# A three-helix minibinder against a DUF4258 domain-containing protein

The target is a DUF4258 domain-containing protein from Candidatus Lindowbacteria bacterium RIFCSPLOWO2_12_FULL_62_27, and its sequence is: MTIIITRNAAMHILKHAVSTQEIRQAERDPVRVIARSRAAFNIVYARTHAGRLLVIVIERRPAGQFLITARDMAPWEKRFYRKKRKTRREDETD

The binder is a minibinder of 69 residues, and its starting sequence is: MAKVEELSRREIKALVAIAAVGYEYYIEDTGNSDPRAFIKWFLKDYLPDYIISEETIDEFTREFLEFLQ

Predicted structure:
């Protein structure tokens, strides 16, 4: 799934020291966790190549999924992500 | 330190969308279903470099409750 990154969104995530390259790495994380929130928002929990743990907010629109913001995971989000990764890995061992 | 009141509507909506996912886990973990207590905890944990006023907590709680509707 491809996240649409506008110029404004790319500049916005720099406030959290997050680059568009890191978003593309997170997109390709094979164990990324996607949680559906209310309305048209999805939350992507993923790891960059350097091991940085990001929470990425996207909005589903008719034209596709747009990046809203991204930042480092809070401690509870790291626990949530690690738990969901373990469950997913067990499902895939076969 | 930056103030949370300086966040754009985009940032507020994004934080509220994240909070909606986290609220269920907060209740499971603490047994506390008070939205304001959750938002106070959430903002402090999520925005540790920000000064967070009681007014800001009230504003976010209001936005959060509207989002859940």

The structures and binding effects discussed here all come from computation; nothing has been measured in a laboratory.

The target offers a mixed surface. One helix carries H12. Next to it, strands present nonpolar side chains such as V55, V57 and I68, along with F41, S37 and the charged R38. At the other end of the site, a second helix displays W76, E77 and F80, with A74 in the loop just before it.

In the starting model, the binder covers this surface mainly with its helix 1. The binder's R10 lies against the target's I68, its E11 against H12, and its A14 and I18 against V57, with I18 also reaching V55. Further along, the binder's A17 sits on F41 and its backbone hydrogen-bonds to S37, V21 meets A35 and S37, and Y25 touches F80. From helix 2, the binder's W41 meets W76, while Y46 contacts R71, A74 and E77 and hydrogen-bonds to E77. From helix 3, F67 contacts R38 and F41, and L68 contacts R38, to which its backbone also hydrogen-bonds.

Each step below tests one swap, or a pair, on the baseline, meaning the best design so far.

## 1. A17L

A17L, in the middle of the binder's helix 1, is predicted to destabilize the complex by a wide margin, so the baseline stays as it is. In the baseline, the binder's A17 rests on the target's F41 and its backbone hydrogen-bonds to S37. With leucine, the model does not settle on a reliable placement, so no new contacts can be read. A plausible reason is size: leucine is much bulkier than alanine, and the helix lies close to the target here.

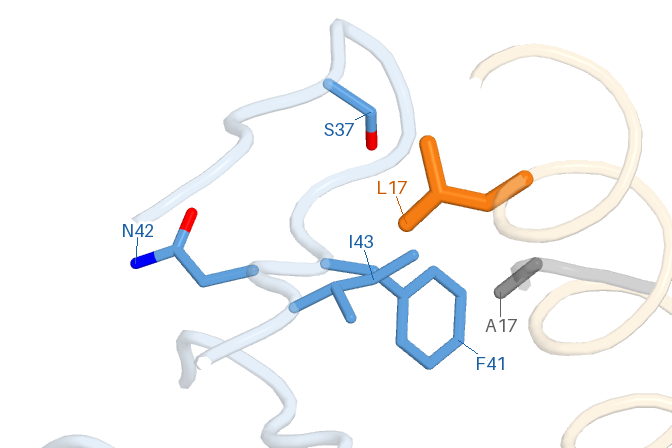
Close-up of A17L, with the old side chain in gray, the new one in orange and the target's S37, F41, N42 and I43 in blue. Dashes in these pictures mark polar contacts in a single prediction; the text counts only contacts that most of the models share.

## 2. R10W

The swap R10W, near the start of helix 1, is predicted to leave the stability of the complex about where it was, and the baseline is kept. The binder's arginine touches the target's I68; tryptophan touches I68 and also H12. The charge is lost and a broad aromatic surface gained, and these effects may roughly cancel.

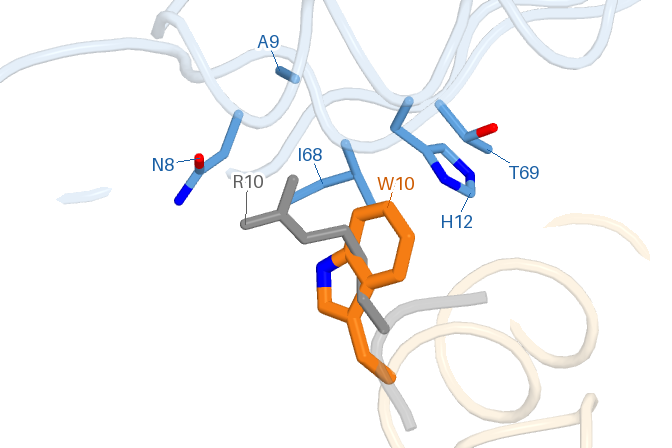
Close-up of R10W, with the target's N8, A9, H12, I68 and T69.

## 3. V16L

V16L, also in helix 1, is predicted to stabilize the complex, and it is carried forward into a new baseline. Neither the binder's valine nor the leucine that replaces it makes a steady contact with the target, so the interface contacts do not explain the gain. The larger nonpolar side chain may instead improve packing within the binder itself, though that is only an inference.

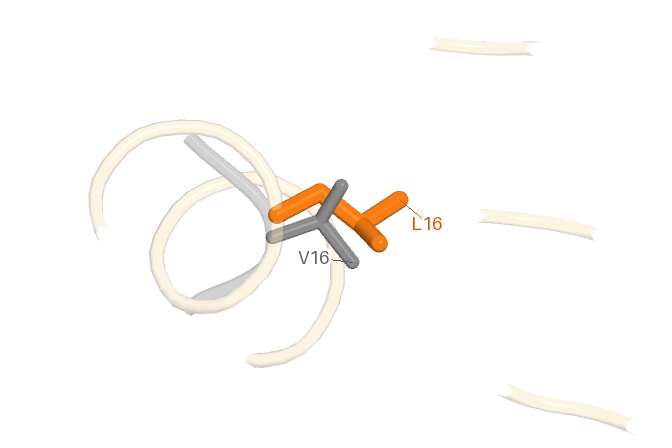
Close-up of V16L, where no target residue is close enough to be drawn.

## 4. R10Y/F67H

This step pairs R10Y in helix 1 with F67H in helix 3, and together they are predicted to destabilize the complex. The baseline is unchanged. In it, the binder's R10 contacts the target's H12 and I68, and its side chain hydrogen-bonds to the backbone of I68. Tyrosine keeps I68 but turns to hydrogen bonds with the target's E59 and R61. At the other position, the binder's phenylalanine touches R38, A39 and F41, whereas histidine keeps only R38. Less nonpolar contact with the target's F41 may contribute, but the pair was tested together and the loss cannot be assigned to either swap.

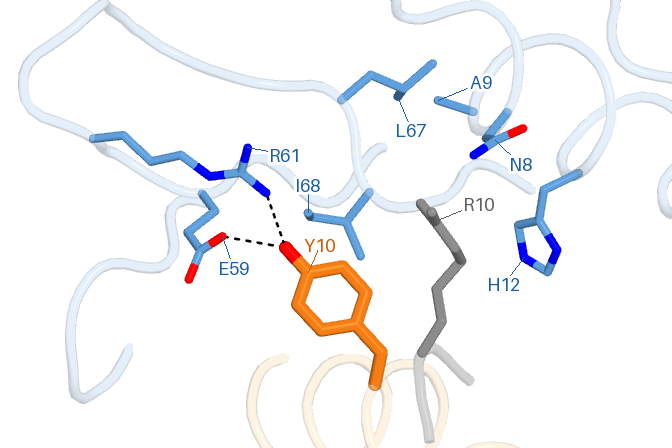
Close-up of R10Y, with the target's N8, A9, H12, E59, R61, L67 and I68.

## 5. E11D

For E11D, one turn or so into the contacting part of helix 1, the prediction is little change in the stability of the complex, and the baseline stands. The binder's glutamate lies against the target's H12; the shorter aspartate hydrogen-bonds to that same histidine. Both side chains carry a negative charge, which may be why the exchange matters so little here.

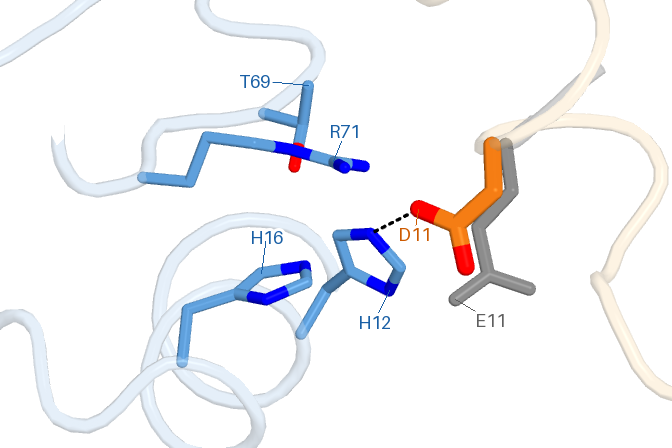
Close-up of E11D, with the target's H12, H16, T69 and R71.

## 6. V21M/Q69A

Here V21M, in helix 1, is joined by Q69A at the binder's last residue, and the pair is predicted to destabilize the complex. Neither is carried forward. The binder's valine contacts the target's A35 and S37; methionine keeps A35, gives up S37 and reaches F80. Residue 69 has only a marginal contact with the target's R38 before and after. Elsewhere, the binder's I18 gains contact with I43, and the backbone of its Y46 gains a hydrogen bond to R71. These contacts do not account for the loss, and the two swaps cannot be separated.

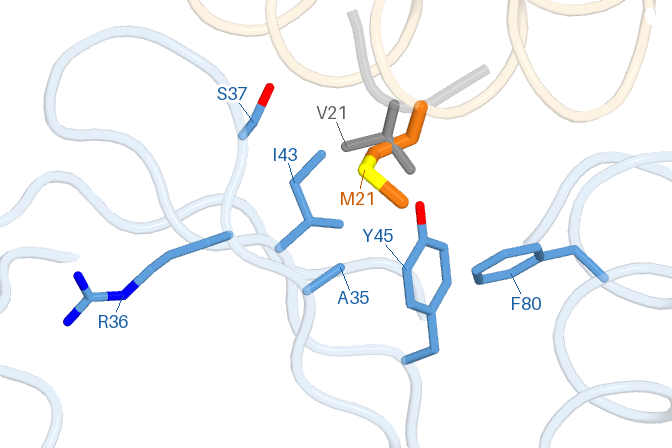
Close-up of V21M, with the target's A35, R36, S37, I43, Y45 and F80.

## 7. S8A

S8A, in the loop ahead of helix 1, is predicted to neither stabilize nor destabilize the complex noticeably, and the baseline remains. The binder's residue 8 has no steady contact with the target as serine or as alanine. Removing a small hydroxyl group that meets nothing on the target would be expected to matter little.

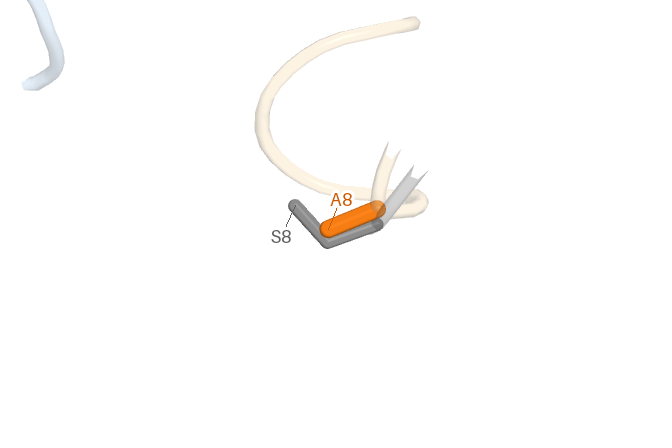
Close-up of S8A, where no target residue is close enough to be drawn.

## 8. R10D

With R10D, which reverses the charge at this helix 1 position, the complex is predicted to be about as stable as before; the baseline does not change. The binder's arginine touches the target's H12 and I68 and hydrogen-bonds to the backbone of I68, while aspartate makes no steady contact at all. One might expect a penalty for that, and the contacts do not explain why none appears.

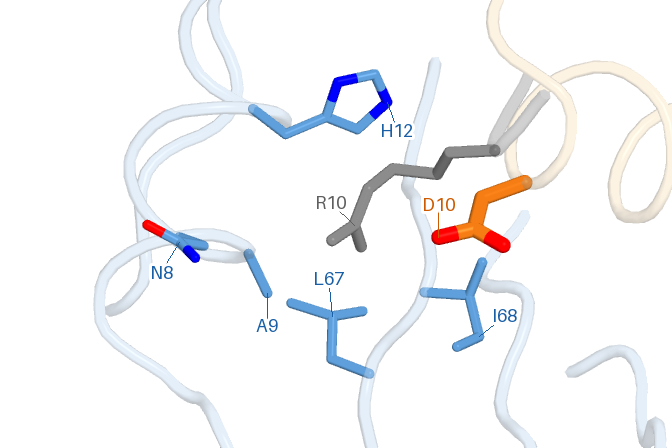
Close-up of R10D, with the target's N8, A9, H12, L67 and I68.

## 9. Y46S

Y46S, in helix 2, is predicted to stabilize the complex and becomes part of the baseline. The binder's tyrosine lies over the target's R71, A74 and E77 and hydrogen-bonds to R71 and E77. Serine gives all of that up for a hydrogen bond to W76, and the binder's I18 gains contact with I43. The smaller side chain may allow a better fit beside the target's W76, even though it replaces a fuller set of contacts.

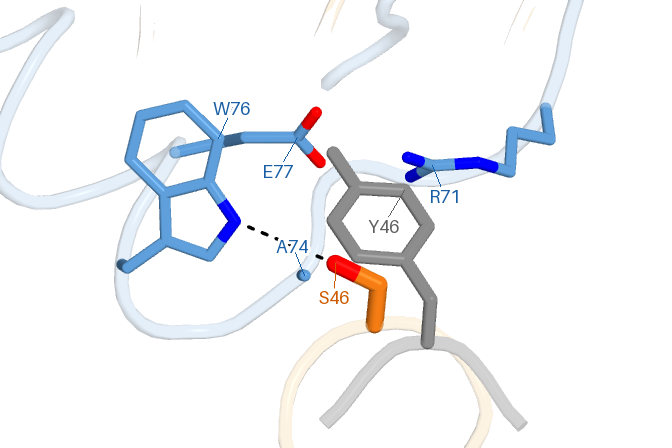
Close-up of Y46S, with the target's R71, A74, W76 and E77.

## 10. A14G

The swap A14G, in helix 1, is predicted to stabilize the complex, and glycine is carried forward. This is not obvious in advance, since glycine usually makes a helix more flexible. The binder's alanine sits on the target's V57; glycine only grazes V57, I68 and T69. The gains appear at neighbouring binder residues: R10 now contacts A9 and its side chain hydrogen-bonds to the backbone of L67, while E11 hydrogen-bonds to H12. Losing even a methyl group may let this stretch of helix settle better on the target.

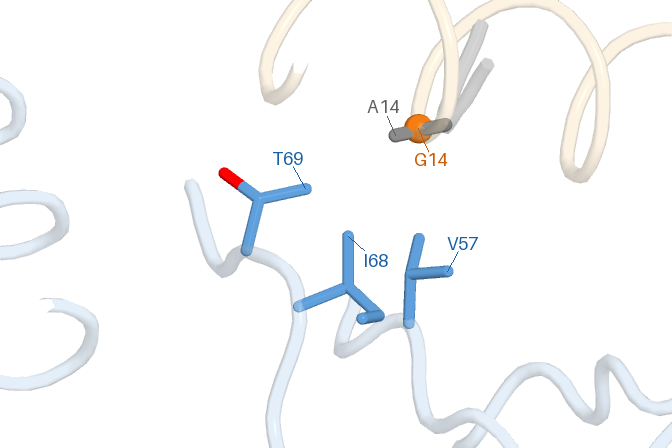
Close-up of A14G, with the target's V57, I68 and T69.

## 11. E11D/S46T

E11D in helix 1 and S46T in helix 2 are made together and are predicted to stabilize the complex, so both enter the baseline. The binder's E11 contacts the target's H12 and hydrogen-bonds to H12 and H16; D11 keeps both hydrogen bonds and adds one to T69. At position 46, threonine retains serine's hydrogen bond to the target's W76. Away from the swaps, the binder's E28 forms a salt bridge with K83, and R10 loses its contact with I68. The additional polar pairing may help, but the credit cannot be divided: E11D alone made little difference on an earlier baseline, and S46T is not tested alone.

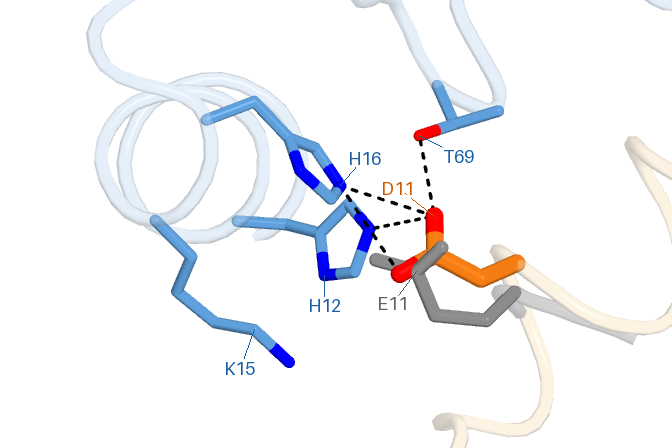
Close-up of E11D, with the target's H12, K15, H16 and T69.

## 12. R10Y

R10Y, now without a partner, is predicted to destabilize the complex, and the baseline keeps its arginine. The binder's R10 contacts the target's A9 and H12, and its side chain hydrogen-bonds to the backbone of L67 and I68. Tyrosine retains only the contact with H12. The loss of those hydrogen bonds is a likely reason.

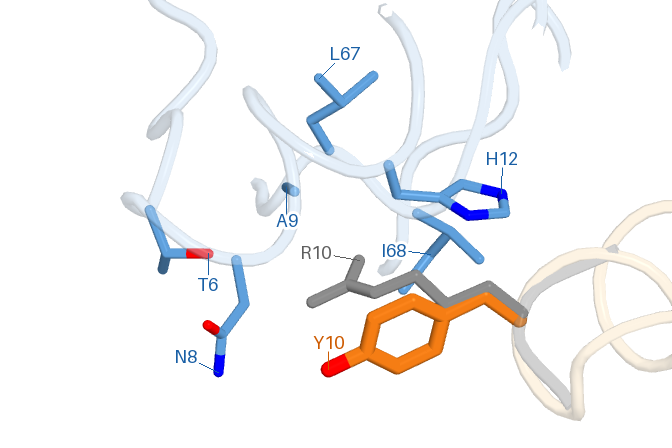
Close-up of R10Y, with the target's T6, N8, A9, H12, L67 and I68.

## 13. R10W

Retested on the present baseline, R10W is predicted to destabilize the complex, and it is not adopted. The binder's tryptophan touches the target's N8, A9, H12 and I68, a wider spread than arginine manages, but it has none of arginine's hydrogen bonds to the backbone of L67 and I68. The same swap was neutral at the outset, when R10 contacted only I68. The arginine may therefore be worth more now that it is better engaged.

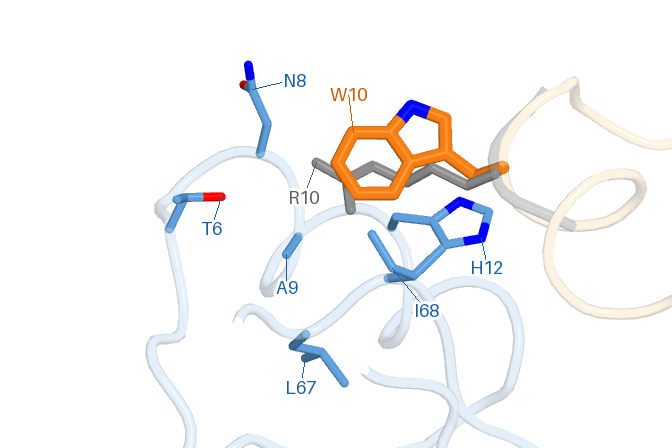
Close-up of R10W, with the target's T6, N8, A9, H12, L67 and I68.

## 14. L68M

L68M, near the end of helix 3, is predicted to make no real difference to the stability of the complex, and the baseline is retained. The binder's residue 68 touches the target's R38 and hydrogen-bonds to it through its own backbone, with either side chain. The binder's K13 loses its contact with F41, apparently at little cost. Leucine and methionine are both nonpolar and similar in size, which fits the result.

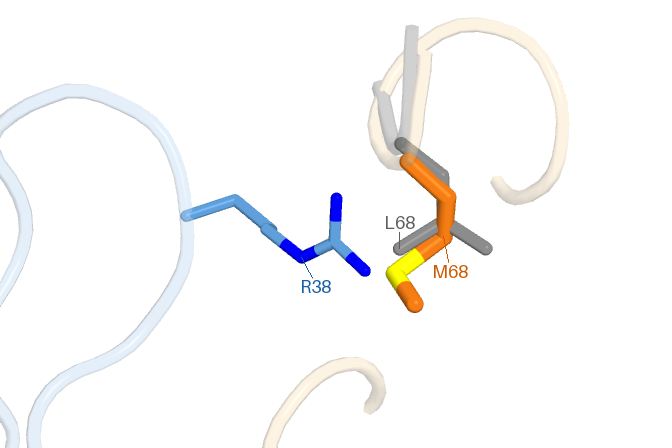
Close-up of L68M, with the target's R38.

## 15. T46I

T46I, in helix 2, is predicted to destabilize the complex severely, and threonine stays in the baseline. The binder's threonine hydrogen-bonds to the target's W76. Isoleucine cannot, though it makes nonpolar contact with R71, A74 and W76. The disturbance spreads: the binder's I18 and Y25 lose W76, V21 loses F80, and Y25 moves onto K84. The missing hydroxyl group is the plainest candidate for the cause.

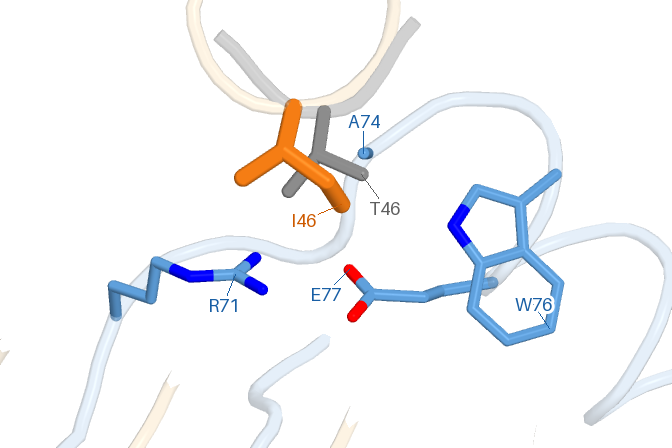
Close-up of T46I, with the target's R71, A74, W76 and E77.

## 16. I18V

I18V, at the centre of helix 1, is predicted to leave the stability of the complex nearly unchanged, and the baseline keeps isoleucine. The binder's isoleucine reaches the target's I43, V55, V57 and W76; the shorter valine keeps I43 and W76. Both are branched and nonpolar, so the character of the contact is preserved even as its reach shrinks.

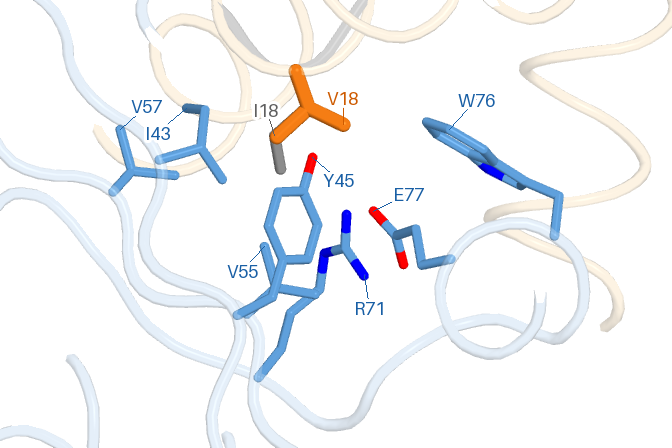
Close-up of I18V, with the target's I43, Y45, V55, V57, R71, W76 and E77.

## The best design and what this target wants

The best design is the baseline set at step 11, which combines V16L, A14G, E11D and, at position 46, tyrosine replaced by threonine by way of serine. It is predicted to bind far better than the start, with a confidently modelled interface. Its sequence is: MAKVEELSRRDIKGLLAIAAVGYEYYIEDTGNSDPRAFIKWFLKDTLPDYIISEETIDEFTREFLEFLQ

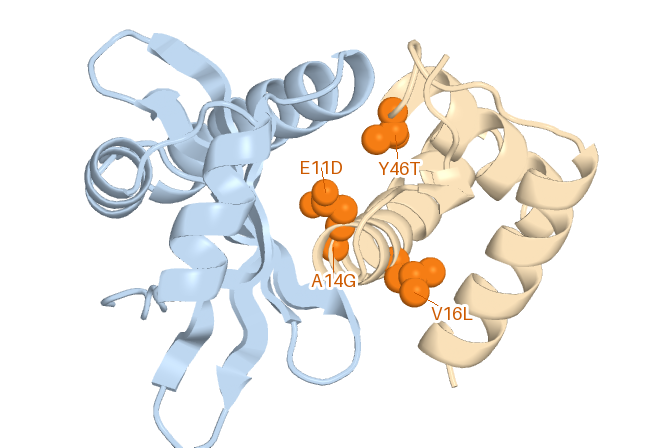
The whole final complex, with the target in pale blue, the binder in pale orange and the side chains that differ from the start as orange spheres.

The predictions favor a binder whose helix 1 lies close against the target's strands. Position 17 needs to stay small, since leucine is strongly disfavoured where alanine sits on F41. Position 14 gains from glycine. Position 18 wants a branched nonpolar side chain facing I43 and W76, and either isoleucine or valine serves.

At position 11, an acid suits the target's H12 and H16. Aspartate is in the best design, but its own contribution is unresolved. At position 10, arginine is the safer choice once it reaches the backbone of L67 and I68, because tyrosine and tryptophan then lose out. Earlier, tryptophan and even aspartate were tolerated there.

Beside the target's W76, position 46 calls for a compact side chain with a hydroxyl group. Serine improves on bulky tyrosine, threonine is carried in the best design, and the nonpolar isoleucine should be avoided. The binder's Y25, W41, F42 and D45 also gather around W76, and its E28 pairs with K83; none of these was varied, so their value is inferred from contacts alone.

In helix 3, leucine or methionine at position 68 works equally well against R38. F67 and V21 are best left alone for now, as their replacements were tried only in losing pairs. Finally, V16L is a reminder that a residue with no steady contact with the target can still improve predicted binding.